# Nanobody variants against a bacterial PIN domain-containing protein

The target is a PIN domain-containing protein from bacteria.

Target sequence: MDKVFLDANVLFSVAYGSKGLRKFWKLQEKGKLILFTSNYAVNEAKRNLATNEQVIFLEKILQKVCVYQASLPDLPLPELLPPKDMPILKAAIACEATHLVTGDIKHFGLLFGKTILGVKIVTPKQYLEEK

Starting nanobody (VHH), numbered sequentially along the chain: QGQLVESGGGLVQPGGSLRLSCADAGDSLEILVMAWYRQAPGKERELVARIKSTGYTEYADFVKGRFTISRDNAKSTLYLQMNSLKPEDTAMYYCARTSLDRRVYRISIYWGQGTRVTVSA

Predicted complex (target, then binder):
């Protein structure tokens, strides 16, 4: 079973109005995957939303997402990403996600499409088309 | 909620060995990670070693091959074999478990009470 970690931009896009990305929740309802994210990603998505209605909707969809909230000390990782993106990758690794789903092709650079410490980095389109 | 009980700590001379145990008498939730942490007086708690649900292990740099983490699933027990102990390993050692409840979309972290290790020169 896939453990799918959603980056902030995916959370933002769903809350902003994307209907296509709601398929992740439909796949979870069918038992095909389980959704993860982190407090860091949630806070980042919230900061970029424009309306209270969007924030309320985000909070609703997060009721069925495993939000990793740990502040546990962790082992150092090589600086594979800009400092602001490393918390996303670290959280995905720490919760043993199988996939990190992100639309941020620019910041993930050469890591995009690779598997890093058990986490495959893919776009929403790449993941959903394989289903 | 799950309950973790550490044992095996004690006073040992430098160069000696100890085996710490962590009995997991808690719930039957899926385990994502189990780990050993330590906290010396006046210092922050730090990760010593962890074992993932896949069996893959990771160690802090200061371990330098002296410690081995393992898990006996049949006994629901986590171990830390500590060899070549040094005075700087003196600390309270804690067991931690990261669990997943798929039914309610919840990740939980459980801590033991700790077991003291003293390496006296």
């Amino acid at each position: 079973m896939d453990k799918v970690f959603l980056d902030a931009n995916v959370l933002f896009s769903v809350a902003y109005g994307s209907k296509g990305l709601r398929k992740f929740w439909k796949l979870q309802e069918k038992g095909k995957l389980i959704l993860f994210t982190s407090n860091y990603a949630v806070n980042e998505a919230k900061r970029n939303l424009a309306t209270n209605e969007q924030v309320i909707f985000l909070e609703k969809i997060l009721q069925k997402v495993c939000v990793y909230q740990a502040s546990l000390p962790d082992l150092p990782l090589p600086e594979l990403l800009p400092p602001k993106d490393m918390p996303i990758l670290k959280a995905a690794i720490a919760c043993e996600a199988t996939h990190l789903v992100t639309g941020d092709i620019k910041h993930f650079g050469l890591l995009f499409g690779k598997t890093i410490l058990g986490v495959k980095i893919v776009t929403p389109k790449q993941y959903l088309e394989e289903k | 909620q799950g309950q973790l009980v550490e044992s095996g700590g004690g006073l040992v001379q430098p160069g000696g060995s100890l085996r710490l145990s962590c009995a997991d008498a808690g719930d039957s939730l899926e385990i994502l990670v189990m780990a050993w942490y330590r906290q010396a007086p006046g210092k922050e708690r730090e990760l010593v070693a962890r074992i993932k649900s896949t069996g893959y292990t990771e160690y802090a740099d200061f371990v330098k091959g002296r410690f081995t983490i393992s898990r006996d699933n049949a006994k629901s027990t986590l171990y830390l074999q500590m060899n070549s102990l040094k005075p700087e390993d003196t600390a309270m050692y804690y067991c931690a478990r990261t669990s997943l409840d798929r039914r309610v979309y919840r990740i939980s972290i459980y801590w033991g009470q700790g077991t003291r290790v003293t390496v006296s020169a």

All structures and outcomes are computed, so statements about binding describe the quality of a predicted interface and rest on no experiment.

## CDR2 position 56 and CDR3 position 109

The first mutant, Y56R, is predicted to weaken binding greatly relative to the starting nanobody, which remains the working design. Y56 in CDR2 has no persistent contact with the target, and the mutant cannot be placed on the target reliably. The contacts do not explain the loss.

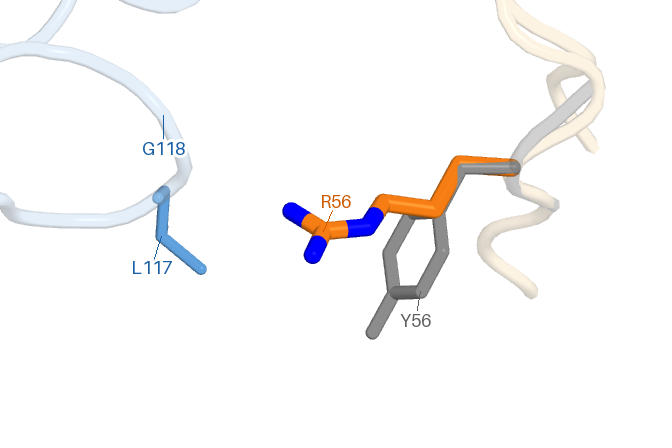
Y56R overlaid on the earlier pose near target L117 and G118, with the old side chain gray, the new one orange and target residues blue. The close-ups each come from a single predicted structure, whose polar contacts are dashed; some don't hold up in repeat predictions, and the text doesn't count them.

I109E also underperforms by a wide margin in silico. I109 in CDR3 rests against target A70 and L72, whereas the glutamate mutant has no dependable binding mode. A likely cause is the cost of stripping water from a carboxylate beside these nonpolar side chains.

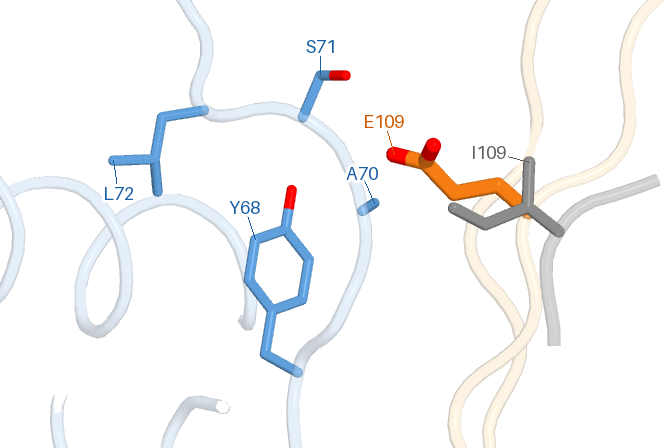
I109E beside target Y68, A70, S71 and L72.

## The target strand at C66 and the loop at E96

Y56R/E58D/Y105R/I107V is predicted to strengthen binding and becomes the working design. In CDR3, R105 keeps the tyrosine's contacts with target K64 and C66, adds V65, and hydrogen-bonds to the backbone of Q63 and K64. V107 stays on target F36 and Y68 but exchanges C66 for C95, and the CDR3 main chain pairs with that of target V67 and Q69. Neither R56 nor D58 engages the target steadily, and the nanobody shifts, taking framework Y37 from target P73 to P76. The backbone pairing may account for the gain, but no single replacement can be credited.

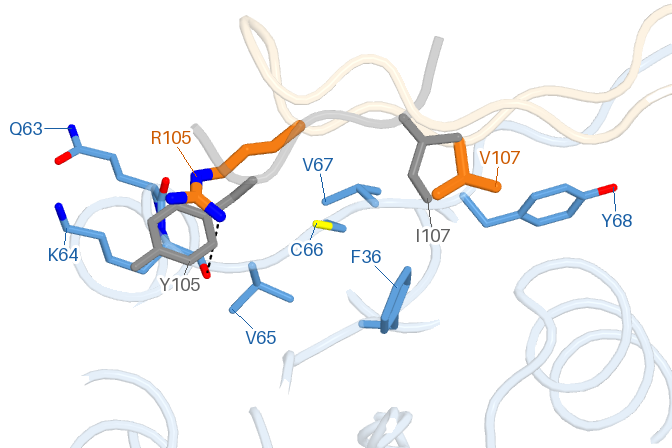
Y105R and I107V along target Q63 to Y68, with F36 nearby.

V33R/K52A outperforms the working design in silico and is carried forward. In CDR1, V33 touches only target E96, while the longer R33 also reaches A94. In CDR2, A52 still contacts target E96 but gives up the lysine's salt bridge. The nanobody shifts again, and its R56 forms a salt bridge to target E96 as its R50 loses one. The benefit may come from rearranging the positive charges around this glutamate, although the two replacements are not tested separately.

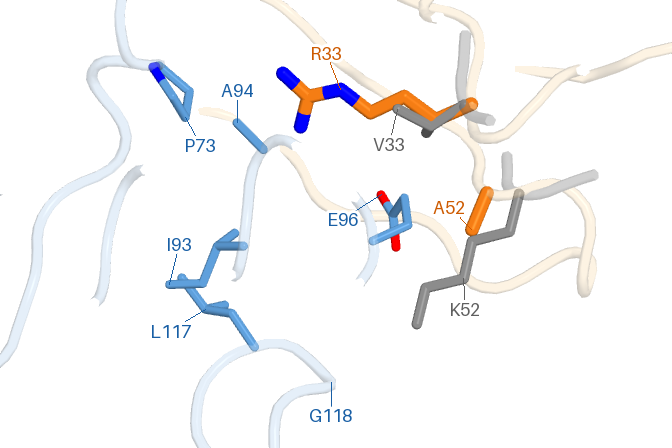
V33R and K52A near target I93, A94, E96 and L117.

With R33S/D58Y/T98Q/I109E, predicted binding is much weaker, and the mutant is set aside. S33 only grazes target A94 and E96, which the arginine lies against. Several contacts appear: Y58 meets target L75 and P76, Q98 in CDR3 hydrogen-bonds to target Y68, and E109 hydrogen-bonds to target S71. These apparently fail to offset the shorter side chain at 33, the charge at 109, or both.

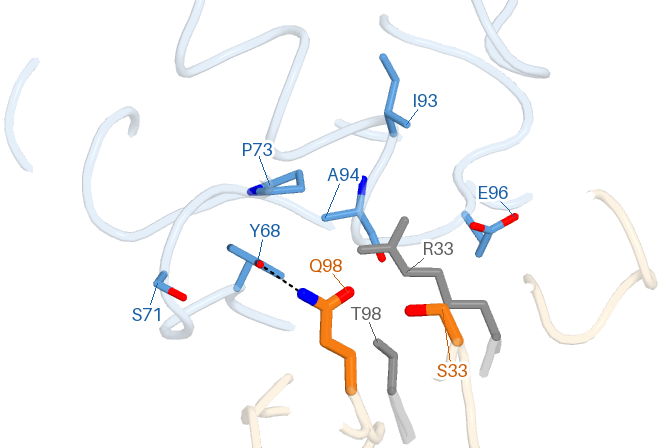
R33S and T98Q with target Y68, S71, A94 and E96.

The single replacement V107L is predicted to weaken binding sharply. V107 sits against target F36 and Y68, but with leucine no trustworthy complex emerges. Both side chains are hydrophobic, so shape is the probable issue. Valine branches at the β-carbon, which favors the extended backbone suited to lying alongside a target strand.

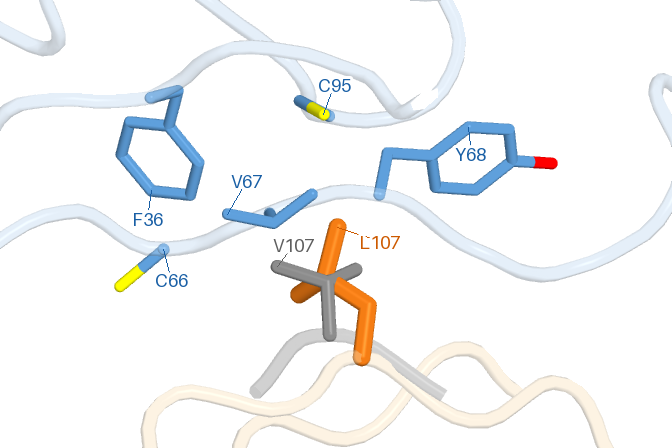
V107L facing target F36, C66, Y68 and C95.

R105Y, which restores the starting tyrosine, outperforms in silico and enters the working design. R105 hydrogen-bonds to target Q28, contacts K64 through C66 and pairs with the backbone of V67. Y105 retains only target K64 and C66, while binder L32 gains a contact with target F36. The lost hydrogen bonds seem to matter less than having an uncharged ring, rather than another positive charge, against the target lysine.

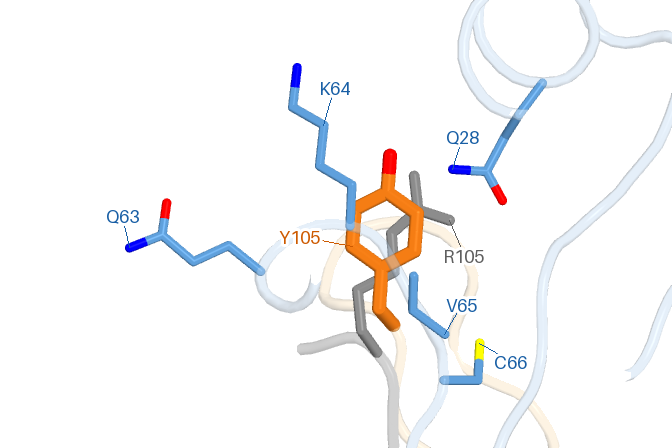
R105Y beside target Q28, K64 and C66.

D58E/I107V's counterpart at these two positions, D58E/V107I, is predicted to strengthen binding, and both starting residues return to the working design. Each side chain grows by one carbon. E58 settles against target L75 and L117, which aspartate merely brushes, and I107 adds target C66 to F36 and Y68 while remaining β-branched. Binder R50 also regains its salt bridge to target E96. Fuller packing is a plausible explanation, though the share of each replacement is unknown.

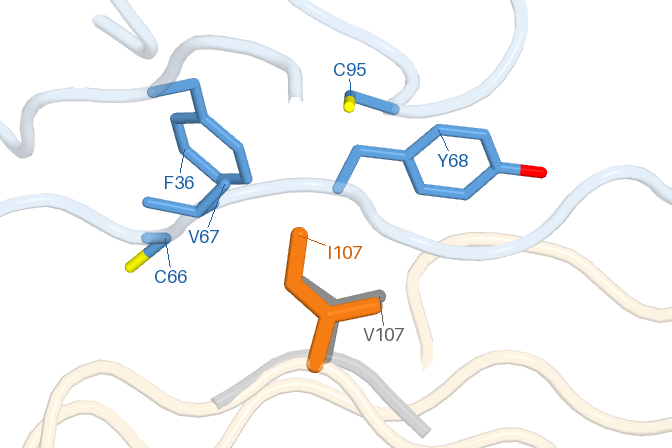
V107I among target F36, C66, Y68 and C95.

## CDR3 packing and the CDR1 contacts

Y105R/I107F underperforms heavily in silico and is not retained. In the working design, Y105 lies against target Q28, K64 and C66, and I107 against target F36, C66 and Y68. The mutant's position on the target is uncertain. Phenylalanine may be too bulky for this site, compounding the return of the less favored arginine at 105.

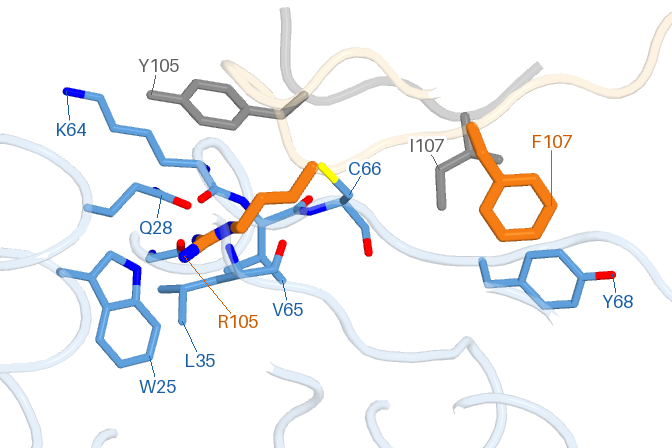
I107F and Y105R overlaid on the earlier pose, near target Q28, K64, C66 and Y68.

L32E/R33Y/R56K/I109D is predicted to weaken binding severely. In the working design, L32 contacts target K3 and E96, R33 forms salt bridges with target D74 and E96, and R56 forms one with the same glutamate. The two arginines also hydrogen-bond to the target backbone, at I93 and L117 respectively. The mutant yields no reliable complex. Removing a positive charge and adding a negative one near this acidic patch is probably unfavorable, as is an aspartate where I109 meets target L72.

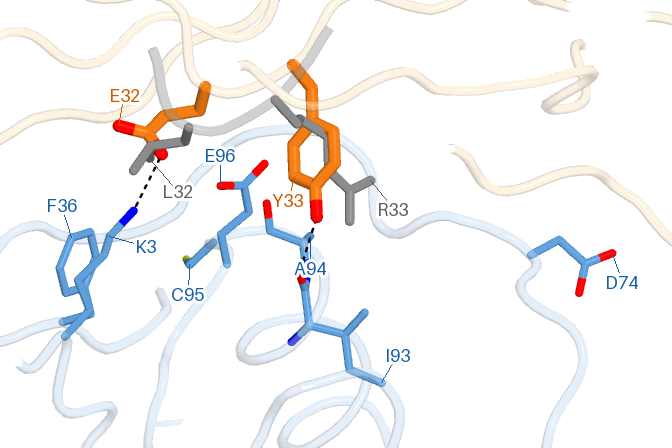
R33Y and L32E with target K3, D74, A94 and E96.

R33S/Y105R/I107V/I109E likewise underperforms by a large margin in silico. R105 and V107 recover their hydrogen bonds to the target backbone, but S33 loses the arginine's salt bridges, and position 109 moves from target L72 to A70. Binder L32 also leaves target K3 and E96 for C95. Backbone pairing along CDR3 therefore appears insufficient to make up for losses elsewhere.

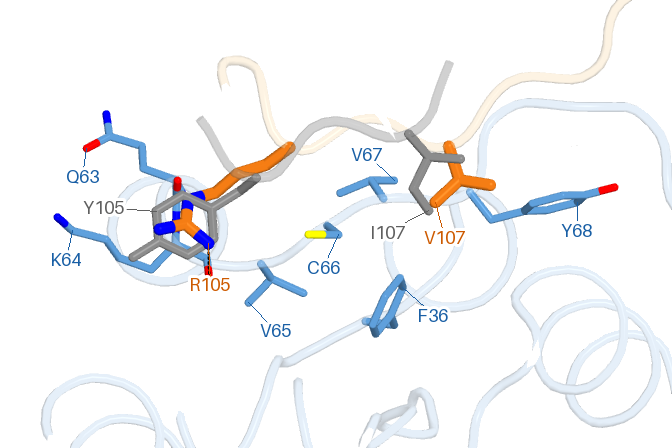
Y105R and I107V against target F36 and Q63 to Y68.

On its own, Y105R/I107V is still predicted to weaken binding greatly. R105 trades target Q28 for V65, and V107 loses target C66. Farther away, binder R33 and R50 lose their salt bridges to target D74 and E96, respectively, and R56 no longer bonds to the backbone of target L117. The same pair is part of the earlier favorable mutant, which suggests that its effect depends on the surrounding sequence or that the accompanying replacements supply that gain.

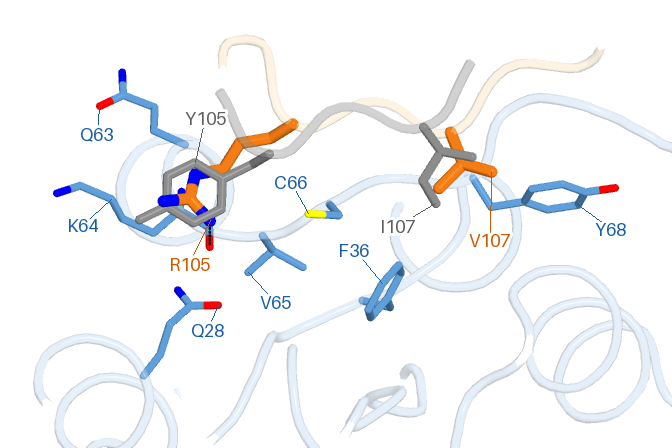
Y105R and I107V with target Q28, F36, K64, C66 and Y68.

For R33S/Y105R, the prediction is again much weaker binding. S33 hydrogen-bonds to target E96 but cannot reproduce the arginine's salt bridges. R105 bonds to the target backbone while bringing its positive charge close to target K64, and framework E44 approaches the similarly charged target D74. Lost attraction and added repulsion may both contribute.

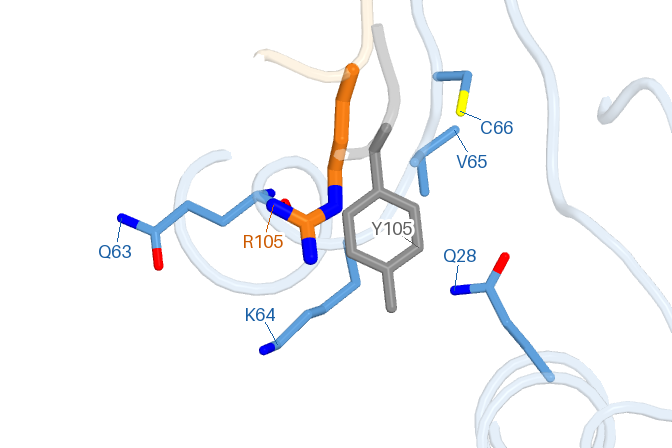
Y105R near target Q28 and Q63 to C66.

L29F/Y105R/I107V/I109E markedly underperforms the working design in silico. L29 in CDR1 makes no lasting target contact, whereas the three CDR3 residues cover a surface that includes target K64, C66, Y68 and L72. No binding mode is assigned with confidence. Because the CDR3 replacements are unfavorable in other mutants, the result says little about F29.

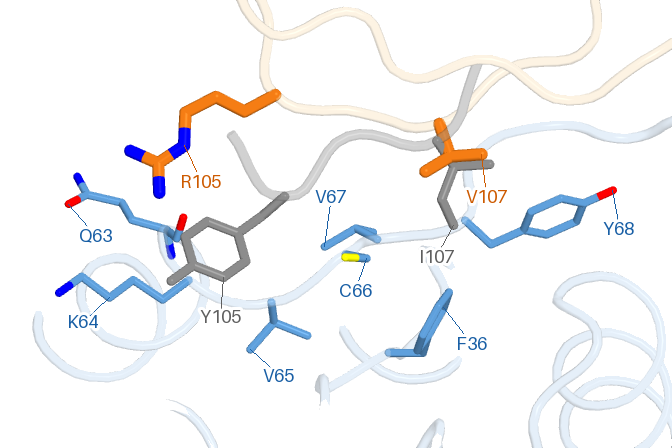
Y105R and I107V overlaid on the earlier pose, beside target F36 and Q63 to Y68.

R33S/E58I/Y105R/I107V is predicted to weaken binding substantially. S33 keeps only a glancing contact with target E96, and I58 holds target L117 but loses L75. CDR3 again pairs with the target backbone, while framework Y37 loses its hydrogen bond to target P73 and framework L47 parts from target D74. The nanobody seems to gain along the strand at the expense of the neighboring loops.

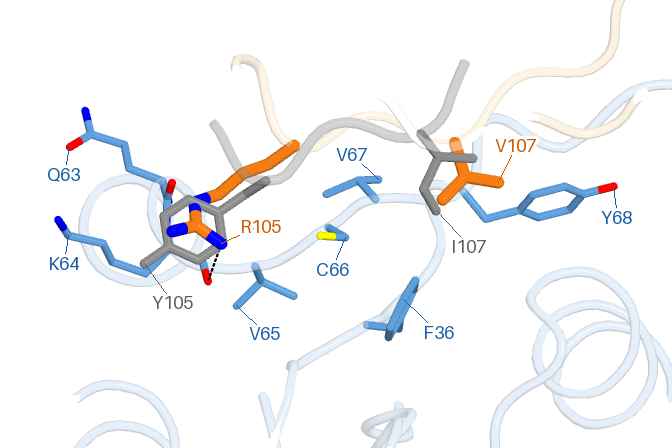
Y105R and I107V alongside target F36, K64, C66, V67 and Y68.

E58L/I107L underperforms strongly in silico. L58 keeps target L75 but loses L117, and L107 touches the same target residues as isoleucine. Elsewhere, binder R33 loses target I93 and A94, and binder L32 loses target E96. The local contacts do not fully explain so large a drop, although it agrees with the poor showing of V107L.

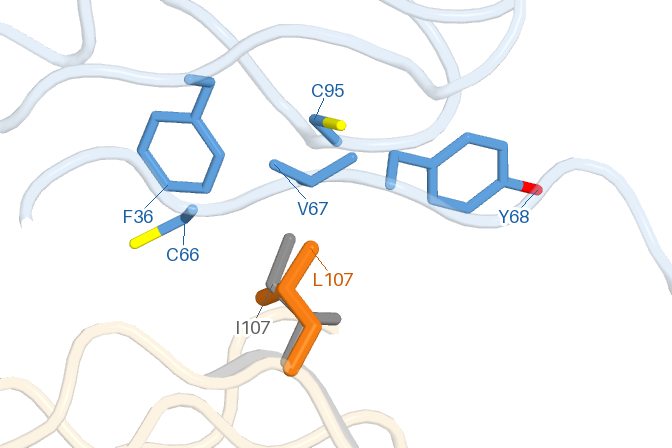
I107L against target F36, C66, Y68 and C95.

L32Y/Y105D is predicted to weaken binding greatly, leaving the working design unchanged. L32 normally lies against target K3 and E96, and Y105 against target Q28, K64 and C66, but the mutant cannot be positioned with any certainty. Aspartate lacks the ring's broad packing surface, and tyrosine may crowd position 32. Either could be responsible.

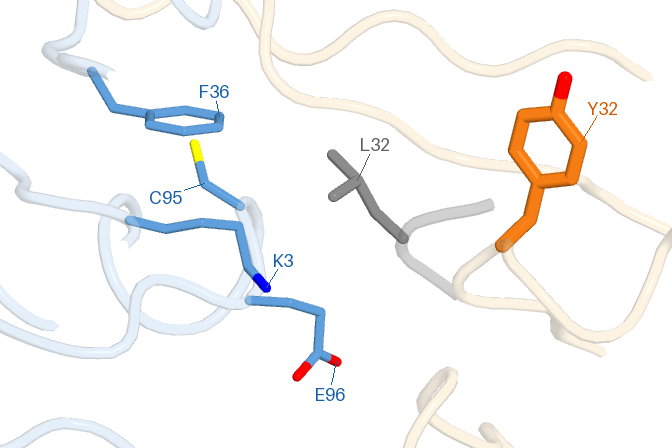
L32Y overlaid on the earlier pose, near target K3, F36, C95 and E96.

## The complete interface

The best design is the one obtained with D58E/V107I. It differs from the start by V33R/K52A/Y56R, outperforms it by a wide margin in silico, and has a confidently predicted interface.

Final sequence: QGQLVESGGGLVQPGGSLRLSCADAGDSLEILRMAWYRQAPGKERELVARIASTGRTEYADFVKGRFTISRDNAKSTLYLQMNSLKPEDTAMYYCARTSLDRRVYRISIYWGQGTRVTVSA

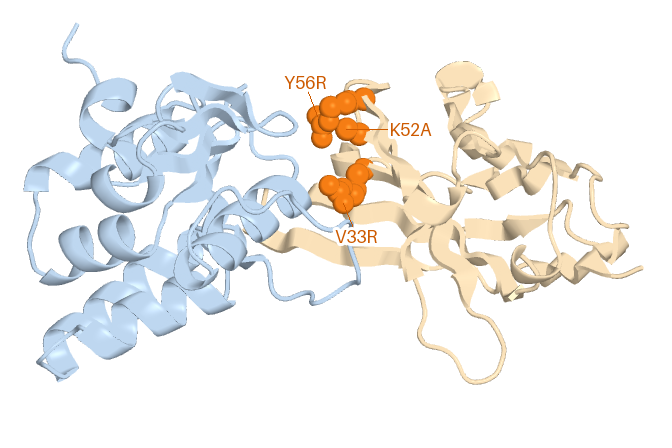
The final complex, with the target pale blue, the binder pale orange and the side chains that differ from the start as orange spheres.

The predictions favor a cluster of binder arginines, R33, R50 and R56, facing the acidic patch of target D74 and E96, together with a small alanine at 52. R56 belongs in that combination, since alone it is strongly unfavorable. Around the cluster, binder L32 contacts target K3 and E96, E58 reaches target L75 and L117, and framework Y37 and L47 hold the target loop from P73 to L75.

Along CDR3, the predictions favor uncharged side chains of well-matched shape: tyrosine at 105 against target K64 and C66, β-branched isoleucine at 107 against target F36, C66 and Y68, and isoleucine at 109 against target L72. Binder L100, R102 and W111 extend this surface but are never varied. The predictions disfavor an acidic residue at 109, leucine at 107 and arginine at 105. Serine or tyrosine at 33, glutamate or tyrosine at 32, aspartate at 105 and phenylalanine at 107 also look best avoided, though they are seen only alongside other replacements.